The target is a JAB domain-containing protein from Coprococcus, possibly one domain of it, and the binder is a nanobody. Residues are numbered sequentially along each chain as shown, not by an antibody scheme.

Target sequence: MNILKDIYGQIISTIGSVLPETGGVLGIKDGIICAYYFDSSGKCDSNTYKPDTDNVNRVISEWEKQDIQFVGVVHSHEEKQPALSYADIVYAQAIMKANDMERILFPLVVIGNKARFIMYMVDRCGDVTAEEITLI

Starting nanobody, the first reference: EVQLVESGGGLVQPGGSLRLSCTTSTSLKHIDAVGWYRQAPGKQRELVASIWRSGSTLYADSMKGRFTISRDNARNTVFLEMNNLTTEDTAVYYCNAWKRVSEDEFDYYWGQGTQVTVSS

Predicted structure:
Amino acid sequence: MNILKDIYGQIISTIGSVLPETGGVLGIKDGIICAYYFDSSGKCDSNTYKPDTDNVNRVISEWEKQDIQFVGVVHSHEEKQPALSYADIVYAQAIMKANDMERILFPLVVIGNKARFIMYMVDRCGDVTAEEITLI
Amino acid sequence: EVQLVESGGGLVQPGGSLRLSCTTSTSLKHIDAVGWYRQAPGKQRELVASIWRSGSTLYADSMKGRFTISRDNARNTVFLEMNNLTTEDTAVYYCNAWKRVSEDEFDYYWGQGTQVTVSS
Repeated sequence: MNILKDIYGQIISTIGSVLPETGGVLGIKDGIICAYYFDSSGKCDSNTYKPDTDNVNRVISEWEKQDIQFVGVVHSHEEKQPALSYADIVYAQAIMKANDMERILFPLVVIGNKARFIMYMVDRCGDVTAEEITLI
Repeated sequence: EVQLVESGGGLVQPGGSLRLSCTTSTSLKHIDAVGWYRQAPGKQRELVASIWRSGSTLYADSMKGRFTISRDNARNTVFLEMNNLTTEDTAVYYCNAWKRVSEDEFDYYWGQGTQVTVSS
């Protein structure tokens, strides 16, 4: 999975550098993750990131004007929760259904002493895989 | 281990300016990004500005135009120049550095913070 270096850095400097849980959305063009919106107005609560849907949908509509497609949701967990939760998977499935997607990227930033960025992909069956990333 | 030391905070009147410095214990060439974050009382820590090893910068939308981040590799120092300050800028300002250590791992380093108070 190809991601621009600047997009990776923006994710780490925003989501990756504040308390969990925060999140944002990702856009893809020509097989390259090239767009990211940090949802600074999203809610941080005990178990999952809750987007500000109005702002997120507005950004996605602007991306479509530039032939950039919504491809996924990125969010953070503390290091005690180093994987997608059941609630995350159900949410990913709801997004896929609402957007007629067969798969969604659901990267996770794990914040702690051993910080990680994991490119998870979720399919309609709720199966989760970790994808290799290439910074370009 | 990278250690970060902030300096330059203090008391300033509205409309005033300050320059914050973050000095790293290791060469900036070995750090992927250095950034400034702030936390006002009762609020979450938020990004102010970040500068990449490449020189590329990122600013929070509300800081654009008033604040400037820059780096001096020879002095291992990242600066935040803050102009036209208001009481809304009162916060503890933290320096952060991160570097990628493997395909899916990165390390963070945080300073202890420096207080900025904007008050008449």

Nothing here was measured in a laboratory: the structures are computed, and each effect was called from the interface score of a structure prediction model.

## Design 1: E105K

Glu105 sits in CDR3, the nanobody's longest binding loop. In the reference it lay only loosely against the target's Ala115 and Arg116. The substitution replaced its negative charge with a positive one.

The score hardly separated this design from the reference, which was kept. Lys105 stayed just as loosely placed near the same two target residues, while the binder's Trp110 lost its packing against the target's Ser17. A side chain with so little contact probably had little to lose, even though lysine and Arg116 carry like charges.

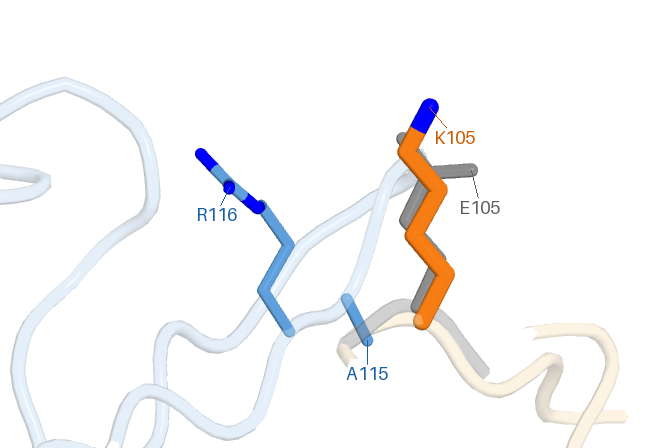
Close-up of E105K, with the old side chain in gray, the new one in orange and the target's Ala115 and Arg116 in blue. These views use one predicted model apiece and draw its polar contacts as dashes; the discussion ignores those that don't recur across predictions.

## Design 2: R100F

Arg100, also in CDR3, lay across the target's Tyr8 and Leu135. The substitution exchanged its long, charged side chain for a flat, uncharged aromatic ring.

Predicted binding was weaker, and the reference stayed in place. Phe100 still packed on Tyr8 and Leu135, so the contacts at this position don't explain the result. The changes lay nearby: the binder's Trp98 no longer packed on Tyr8, and the side chain of Glu103 lost its hydrogen bond to the backbone of the target's Ile133. Glu103 gained a backbone hydrogen bond to Tyr8, and Asp107 packed on Lys114. The lost contacts may account for part of the drop.

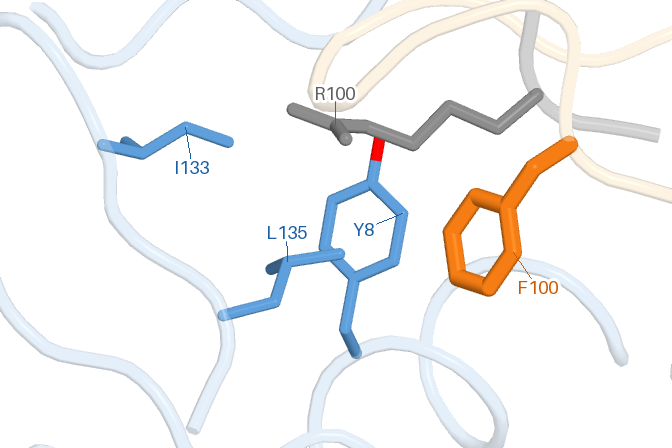
Close-up of R100F beside the target's Tyr8, Ile133 and Leu135.

## Design 3: E103W

In the reference, the side chain of Glu103 in CDR3 made a hydrogen bond to the backbone of the target's Ile133, but it also sat near Glu132, a residue of the same charge. The substitution put a large aromatic side chain there.

This design was inferior by the score and was not carried forward. Trp103 packed on Glu132, and the hydrogen bond to Ile133 was gone. A bulky, mostly nonpolar ring resting on a charged residue was probably poor compensation, even with the like-charge contact removed.

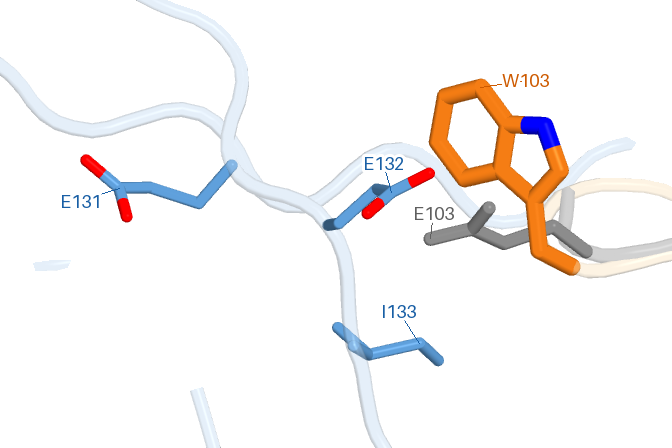
Close-up of E103W beside the target's Glu131, Glu132 and Ile133.

## Design 4: E103V/D104I

Two neighbouring acidic residues in CDR3 became branched, nonpolar ones. Glu103 had the contacts just described. Asp104 formed a salt bridge with the target's Arg116 and paired backbone to backbone with Phe117.

The design was predicted to bind far worse, so the reference was unchanged. The model could not place the altered interface with confidence, which leaves no reliable new contacts to describe. Isoleucine cannot form a salt bridge with Arg116, and that is a plausible part of the loss, but the pair doesn't show how much each substitution contributed.

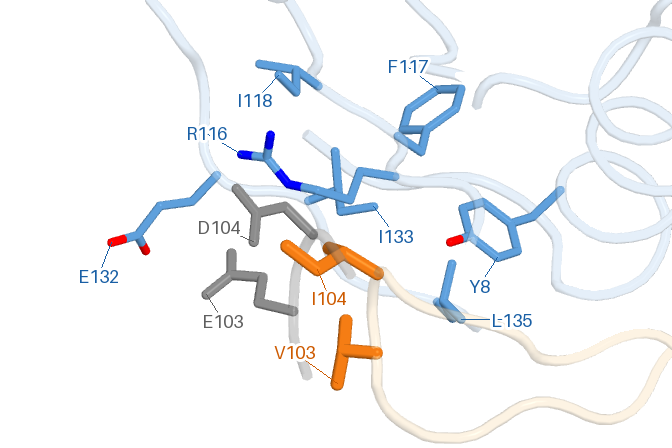
Close-up of E103V/D104I beside the target's Tyr8, Arg116, Phe117, Ile118, Glu132, Ile133 and Leu135.

## Design 5: D104E

Here Asp104 was changed alone, to glutamate, which keeps the negative charge on a slightly longer side chain. The residue it replaced held the salt bridge to the target's Arg116 and the backbone pairing with Phe117.

By the score, the two designs were nearly level, and the reference was retained. Glu104 kept both the salt bridge and the backbone pairing. The likely reason is simple: the charge facing Arg116 was preserved, and the extra length was tolerated.

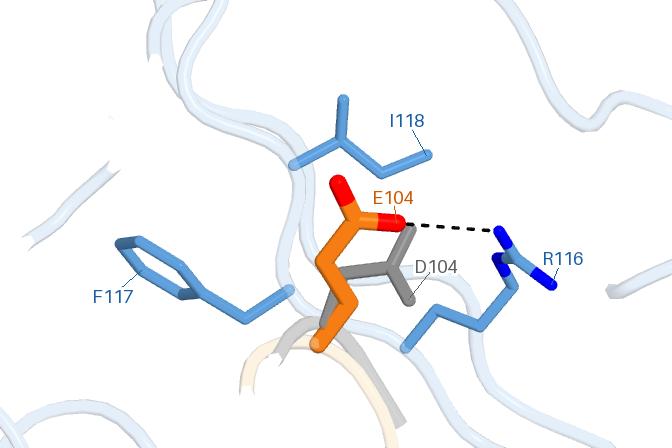
Close-up of D104E beside the target's Arg116, Phe117 and Ile118.

## Design 6: F106Y/D107S

Phe106, in CDR3, packed on the target's Ile12, Val109, Ala115 and Arg116, and its backbone paired with that of Ala115. Its neighbour Asp107 only came near Asn113. The first substitution added a hydroxyl group to the ring; the second removed a negative charge.

Predicted binding was much weaker, and the design was set aside. Neither new residue was placed confidently. A polar hydroxyl may have suited the largely nonpolar surroundings of residue 106 poorly, but the loss of charge at 107 was not tested separately, so the cause remains open.

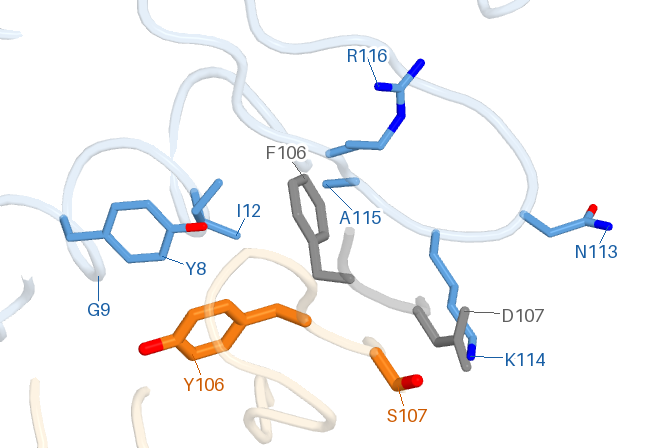
Close-up of F106Y/D107S beside the target's Tyr8, Gly9, Ile12, Asn113, Lys114, Ala115 and Arg116.

## Design 7: W98L/R100Y

Trp98 in CDR3 packed on the target's Tyr8, Gly9 and Ile12 and formed a hydrogen bond to Ser13. Arg100 lay on Tyr8 and Leu135. This design gave the first position a smaller aliphatic side chain and the second an aromatic one.

It scored below the reference, which therefore stood. Leu98 packed only on Ile12 and Ser13, and Tyr100 came no closer than a loose approach to Leu135. The binder's Ser50 and Glu103 also lost their hydrogen bonds to the target, although Leu47, Leu58 and Asp61 gained contacts with Phe38, Thr14 and Tyr37. Leucine cannot replace tryptophan's side-chain hydrogen bond, a likely contributor, but the two substitutions cannot be separated here.

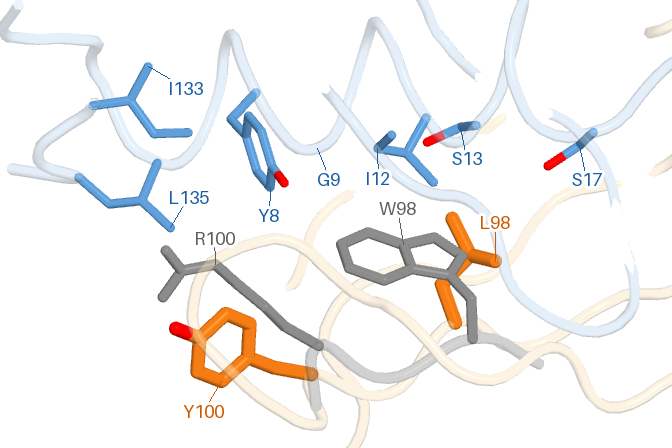
Close-up of W98L/R100Y beside the target's Tyr8, Gly9, Ile12, Ser13, Ser17, Ile133 and Leu135.

## Design 8: Y108P

Tyr108, near the end of CDR3, packed on the target's Ala115. The substitution replaced its aromatic ring with proline, whose side chain closes back onto the backbone and limits its flexibility.

This design was superior by the score and became the new reference, so Pro108 was carried forward. Proline itself lay only loosely near Asn113 and Lys114. Elsewhere, the binder's Arg45 gained a hydrogen bond to the backbone of Ser17, and Leu47 packed on Thr14 and Phe38. In exchange, Ser50 lost its hydrogen bond to Ser13, and Trp98 moved off Tyr8 and Gly9. The gain probably came from a changed fit of the whole binder, not from proline's own contacts.

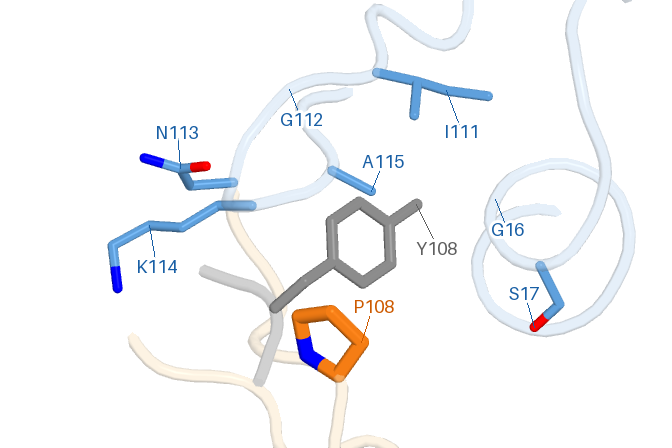
Close-up of Y108P beside the target's Gly16, Ser17, Ile111, Gly112, Asn113, Lys114 and Ala115.

## Design 9: L58N

Leu58 belongs to CDR2. In the new reference it packed on the target's Gln10, Thr14, Tyr36 and Phe38. Asparagine is of similar size but polar.

The predicted loss of binding was large, and Leu58 was retained. Asn58 kept only loose proximity to Thr14 and Phe38. Trp98 also lost its hydrogen bond to the backbone of Ser13, while Arg100 gained packing on Leu135. A polar amide was probably a poor substitute for an aliphatic side chain against the rings of Tyr36 and Phe38.

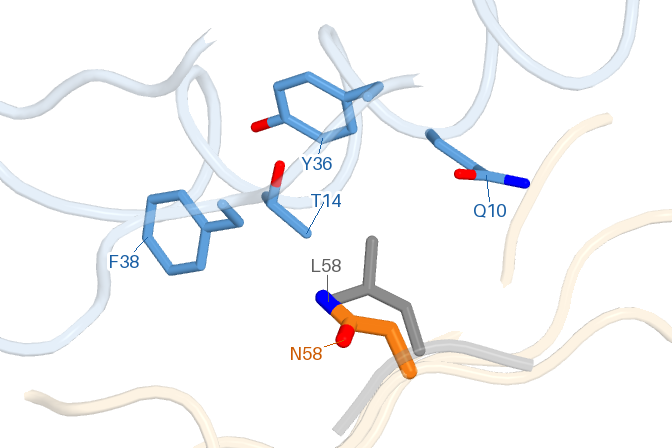
Close-up of L58N beside the target's Gln10, Thr14, Tyr36 and Phe38.

## Design 10: E105Q/P108Y

By this point Glu105 packed on the target's Arg116, while Pro108 remained loosely placed near Asn113 and Lys114. One substitution neutralized the glutamate; the other returned tyrosine, the starting residue, to position 108.

The design ranked far below the reference and was dropped. Tyr108 packed on Ala115 again, and Gln105 sat loosely near Lys114, Ala115 and Arg116. Trp98 and Arg100 gained contacts, but the contacts of Arg45 and Leu47 that had appeared with proline disappeared. Losing that arrangement probably mattered, though the glutamine may have added to the drop.

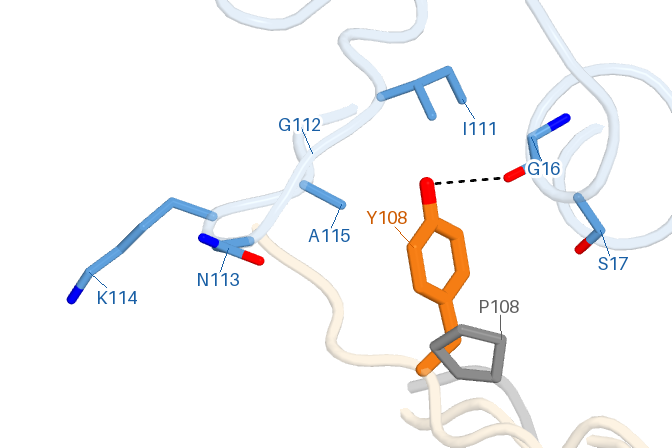
Close-up of P108Y, from the design E105Q/P108Y, beside the target's Gly16, Ser17, Ile111, Gly112, Asn113, Lys114 and Ala115.

## Design 11: W52N/W98S

This pair replaced two tryptophans with small polar residues. Trp52, in CDR2, packed on the target's Asp6 and Gly9 and formed a hydrogen bond to Asp6. Trp98 now packed on Ile12, Ser13, Gly16, Ser17 and Ala115, with hydrogen bonds to Ser17 and to the backbone of Ser13.

Predicted binding fell sharply, leaving the reference as it was. The model gave no dependable placement for either new side chain. Two large aromatic surfaces had been removed at once, which plausibly explains the fall, but not which removal cost more.

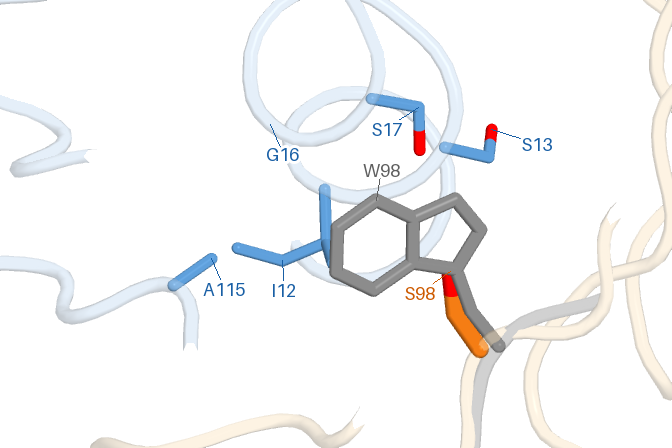
Close-up of W98S, from the design W52N/W98S, beside the target's Ile12, Ser13, Gly16, Ser17 and Ala115.

## Design 12: W98F

Trp98 was next changed alone, to phenylalanine. This kept an aromatic ring but gave up the side-chain group that had formed hydrogen bonds to Ser17 and to the backbone of Ser13.

The design was predicted to bind much worse, and Trp98 stayed in the reference. Phe98 still packed on Ile12, Ser13, Gly16 and Ser17, but lost both hydrogen bonds and the packing on Ala115. Arg45 also lost its hydrogen bond to the backbone of Ser17. Aromatic character alone was apparently not enough; tryptophan's larger surface and its ability to hydrogen bond both seem useful here.

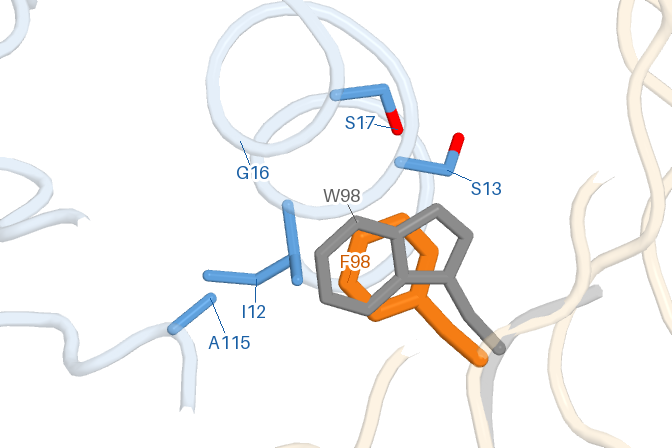
Close-up of W98F beside the target's Ile12, Ser13, Gly16, Ser17 and Ala115.

## Design 13: E105P

At position 105, the glutamate packing on the target's Arg116 gave way to proline, which is uncharged and restricts the backbone.

The result was far inferior by the score, and Glu105 was kept. No trustworthy contacts were predicted for Pro105. The stiffer backbone may have disturbed this part of CDR3, although the missing charge beside Arg116 could also have contributed.

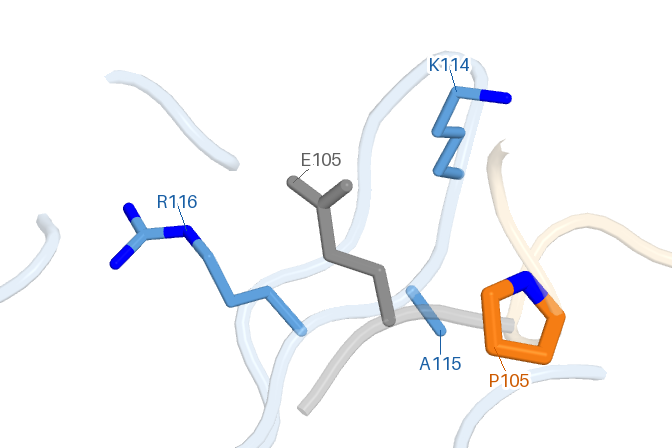
Close-up of E105P, with the variant laid onto the earlier design's pose, beside the target's Lys114, Ala115 and Arg116.

## Design 14: E103Y/E105L

In this reference, Glu103 met the target through a hydrogen bond from its own backbone to Tyr8, and Glu105 packed on Arg116. Both acidic side chains were replaced, one by an aromatic residue and the other by an aliphatic one.

No clear difference in predicted binding emerged, so neither substitution was carried forward. Tyr103 preserved the backbone hydrogen bond and added packing on Ile133. Leu105 packed on Lys114 and Arg116, and the binder's Asp104 gained a salt bridge with Arg116. These gains may have offset the lost charges, but the pair hides any opposing individual effects.

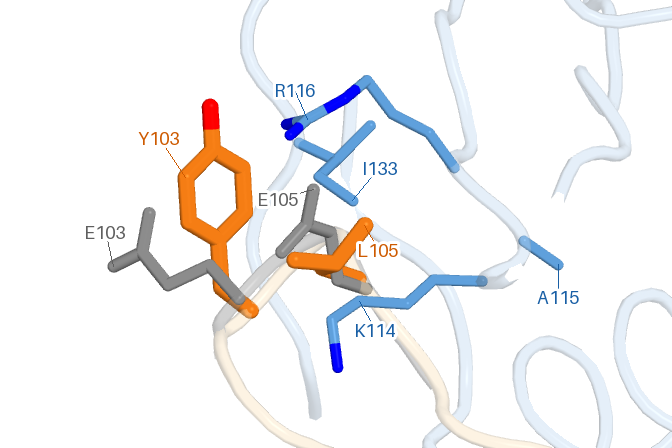
Close-up of E103Y/E105L beside the target's Lys114, Ala115, Arg116 and Ile133.

## Design 15: S56D

Ser56, in CDR2, formed a hydrogen bond to the target's Asp6. The substitution introduced a negatively charged side chain near that acidic residue.

The score was essentially unchanged, and Ser56 remained. Asp56 no longer bonded to Asp6 and lay loosely near Gln10, as might be expected from two like charges. Other contacts shifted both ways: Trp52 packed on Gln10 and Asp61 bonded to Ser40, while Ser54 lost its hydrogen bond to Asp6 and Leu58 its packing on Gln10. Such exchanges may have balanced out.

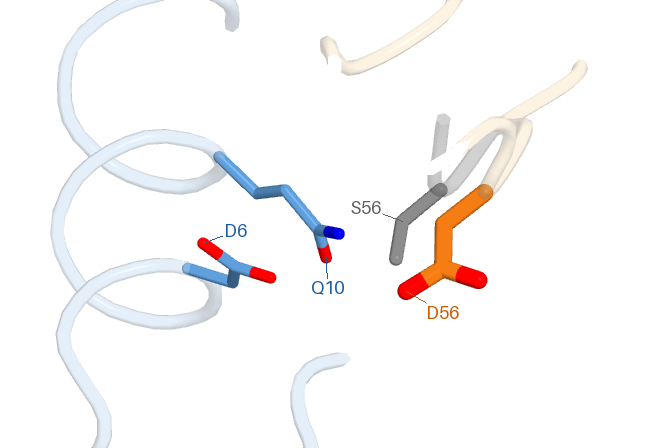
Close-up of S56D beside the target's Asp6 and Gln10.

## Design 16: L58S/W98L

This design shortened two nonpolar contact residues. Leu58 packed on the target's Gln10, Thr14, Tyr36 and Phe38; Trp98 held its packing around Ile12 to Ser17 and Ala115, together with its two hydrogen bonds.

Predicted binding was weaker, and both original residues were kept. Ser58 barely reached Gln10 and Thr14, and Leu98 packed on Ile12 alone. Ser50 gained hydrogen bonds to Ser13, but Tyr37, Arg45 and Trp52 each lost one to the target. The reduced nonpolar contact probably outweighed the new polar contacts, without showing which substitution did more harm.

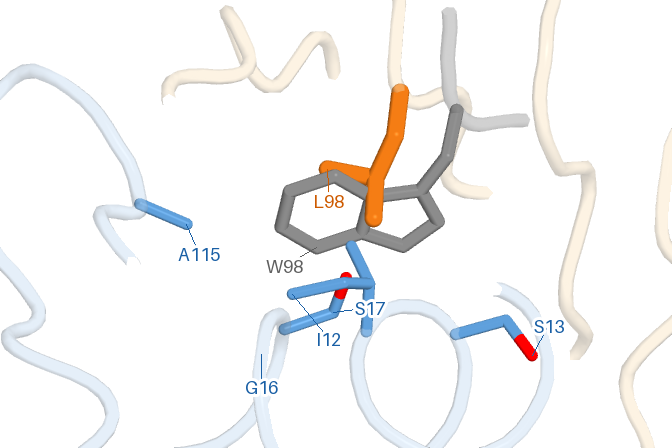
Close-up of W98L, from the design L58S/W98L, beside the target's Ile12, Ser13, Gly16, Ser17 and Ala115.

## Design 17: E103L/F106W

Glu103 offered its backbone hydrogen bond to Tyr8, while Phe106 packed on Tyr8 and Ile12 and paired through its backbone with Ala115. The substitutions gave position 103 an aliphatic side chain and position 106 a larger aromatic one.

This design was predicted to bind better and became the reference, carrying both substitutions forward. Leu103 kept the backbone bond and packed on Ile133 and Leu135. Trp106 kept its backbone pairing, packed on Tyr8, Gly9 and Ile12, and added a hydrogen bond to Tyr8. Arg100 also packed on Tyr8 and Leu135, though Trp98 lost its hydrogen bond to the backbone of Ser13. Greater nonpolar contact is a likely reason, but credit cannot be divided between the two.

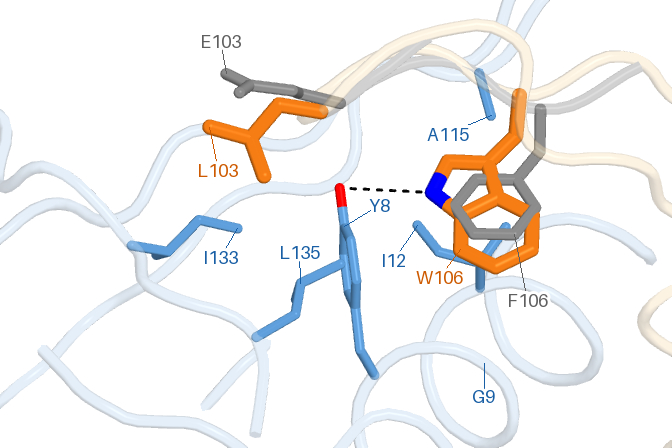
Close-up of E103L/F106W beside the target's Tyr8, Gly9, Ile12, Ala115, Ile133 and Leu135.

## Design 18: W52L

Trp52 in CDR2 packed on the target's Asp6 and Gly9 and formed a hydrogen bond to Asp6. Leucine is smaller and cannot make that bond through its side chain.

The score favored the substitution, and Leu52 entered the reference. It packed on Asp6, Gly9 and Gln10, and the binder's Ser50 gained a hydrogen bond to Ser13. The smaller side chain may simply have fitted this surface better, with the new bond helping to offset the one lost.

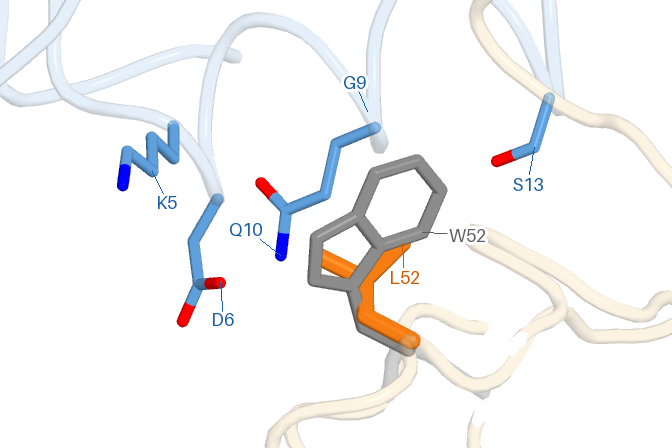
Close-up of W52L beside the target's Lys5, Asp6, Gly9, Gln10 and Ser13.

## The final design

The last reference was the best overall, with predicted binding far stronger than that of the starting nanobody. It carries W52L, E103L, F106W and Y108P.

Final nanobody sequence: EVQLVESGGGLVQPGGSLRLSCTTSTSLKHIDAVGWYRQAPGKQRELVASILRSGSTLYADSMKGRFTISRDNARNTVFLEMNNLTTEDTAVYYCNAWKRVSLDEWDPYWGQGTQVTVSS

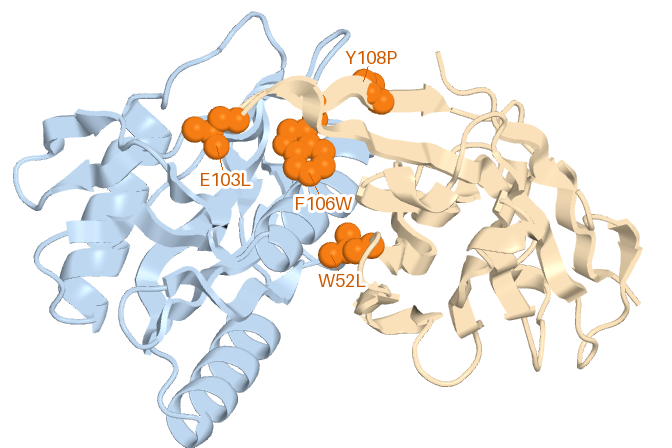
The whole final complex, with the target in pale blue, the binder in pale orange and the side chains that differ from the start shown as orange spheres.

## What this target wants from a binder

The predictions favor a largely nonpolar CDR3 surface against the target's Tyr8, Ile12, Ile133 and Leu135, supported by well-placed hydrogen bonds. Trp98 is the clearest position to preserve: phenylalanine alone was much worse, and the designs with leucine or serine there also lost ground. Position 106 appears to suit a large aromatic residue, and position 103 an aliphatic one, but their favorable substitutions came together. Tryptophan at 103 scored worse in the starting context. Arg100 is also worth keeping, since phenylalanine weakened predicted binding despite similar contacts.

In CDR2, the predictions favor leucine at 58, against Gln10, Thr14 and Tyr36; asparagine was costly there. Leucine also outscored tryptophan at 52. Position 56 tolerated either serine or aspartate.

Near Arg116, an acidic residue at 104 is a sensible choice, as aspartate and glutamate scored alike. Position 105 accepted a change of charge in the starting context, but proline there was strongly disfavored. At 108, by contrast, proline outscored tyrosine. The effect of a rigid residue thus depends on its place in the loop.

The main things to avoid are polar replacements at Leu58, loss of tryptophan at 98 and proline at 105. Tyr37, Leu47 and Trp110 also touch the target in the final model, but they were never varied, so their importance remains untested.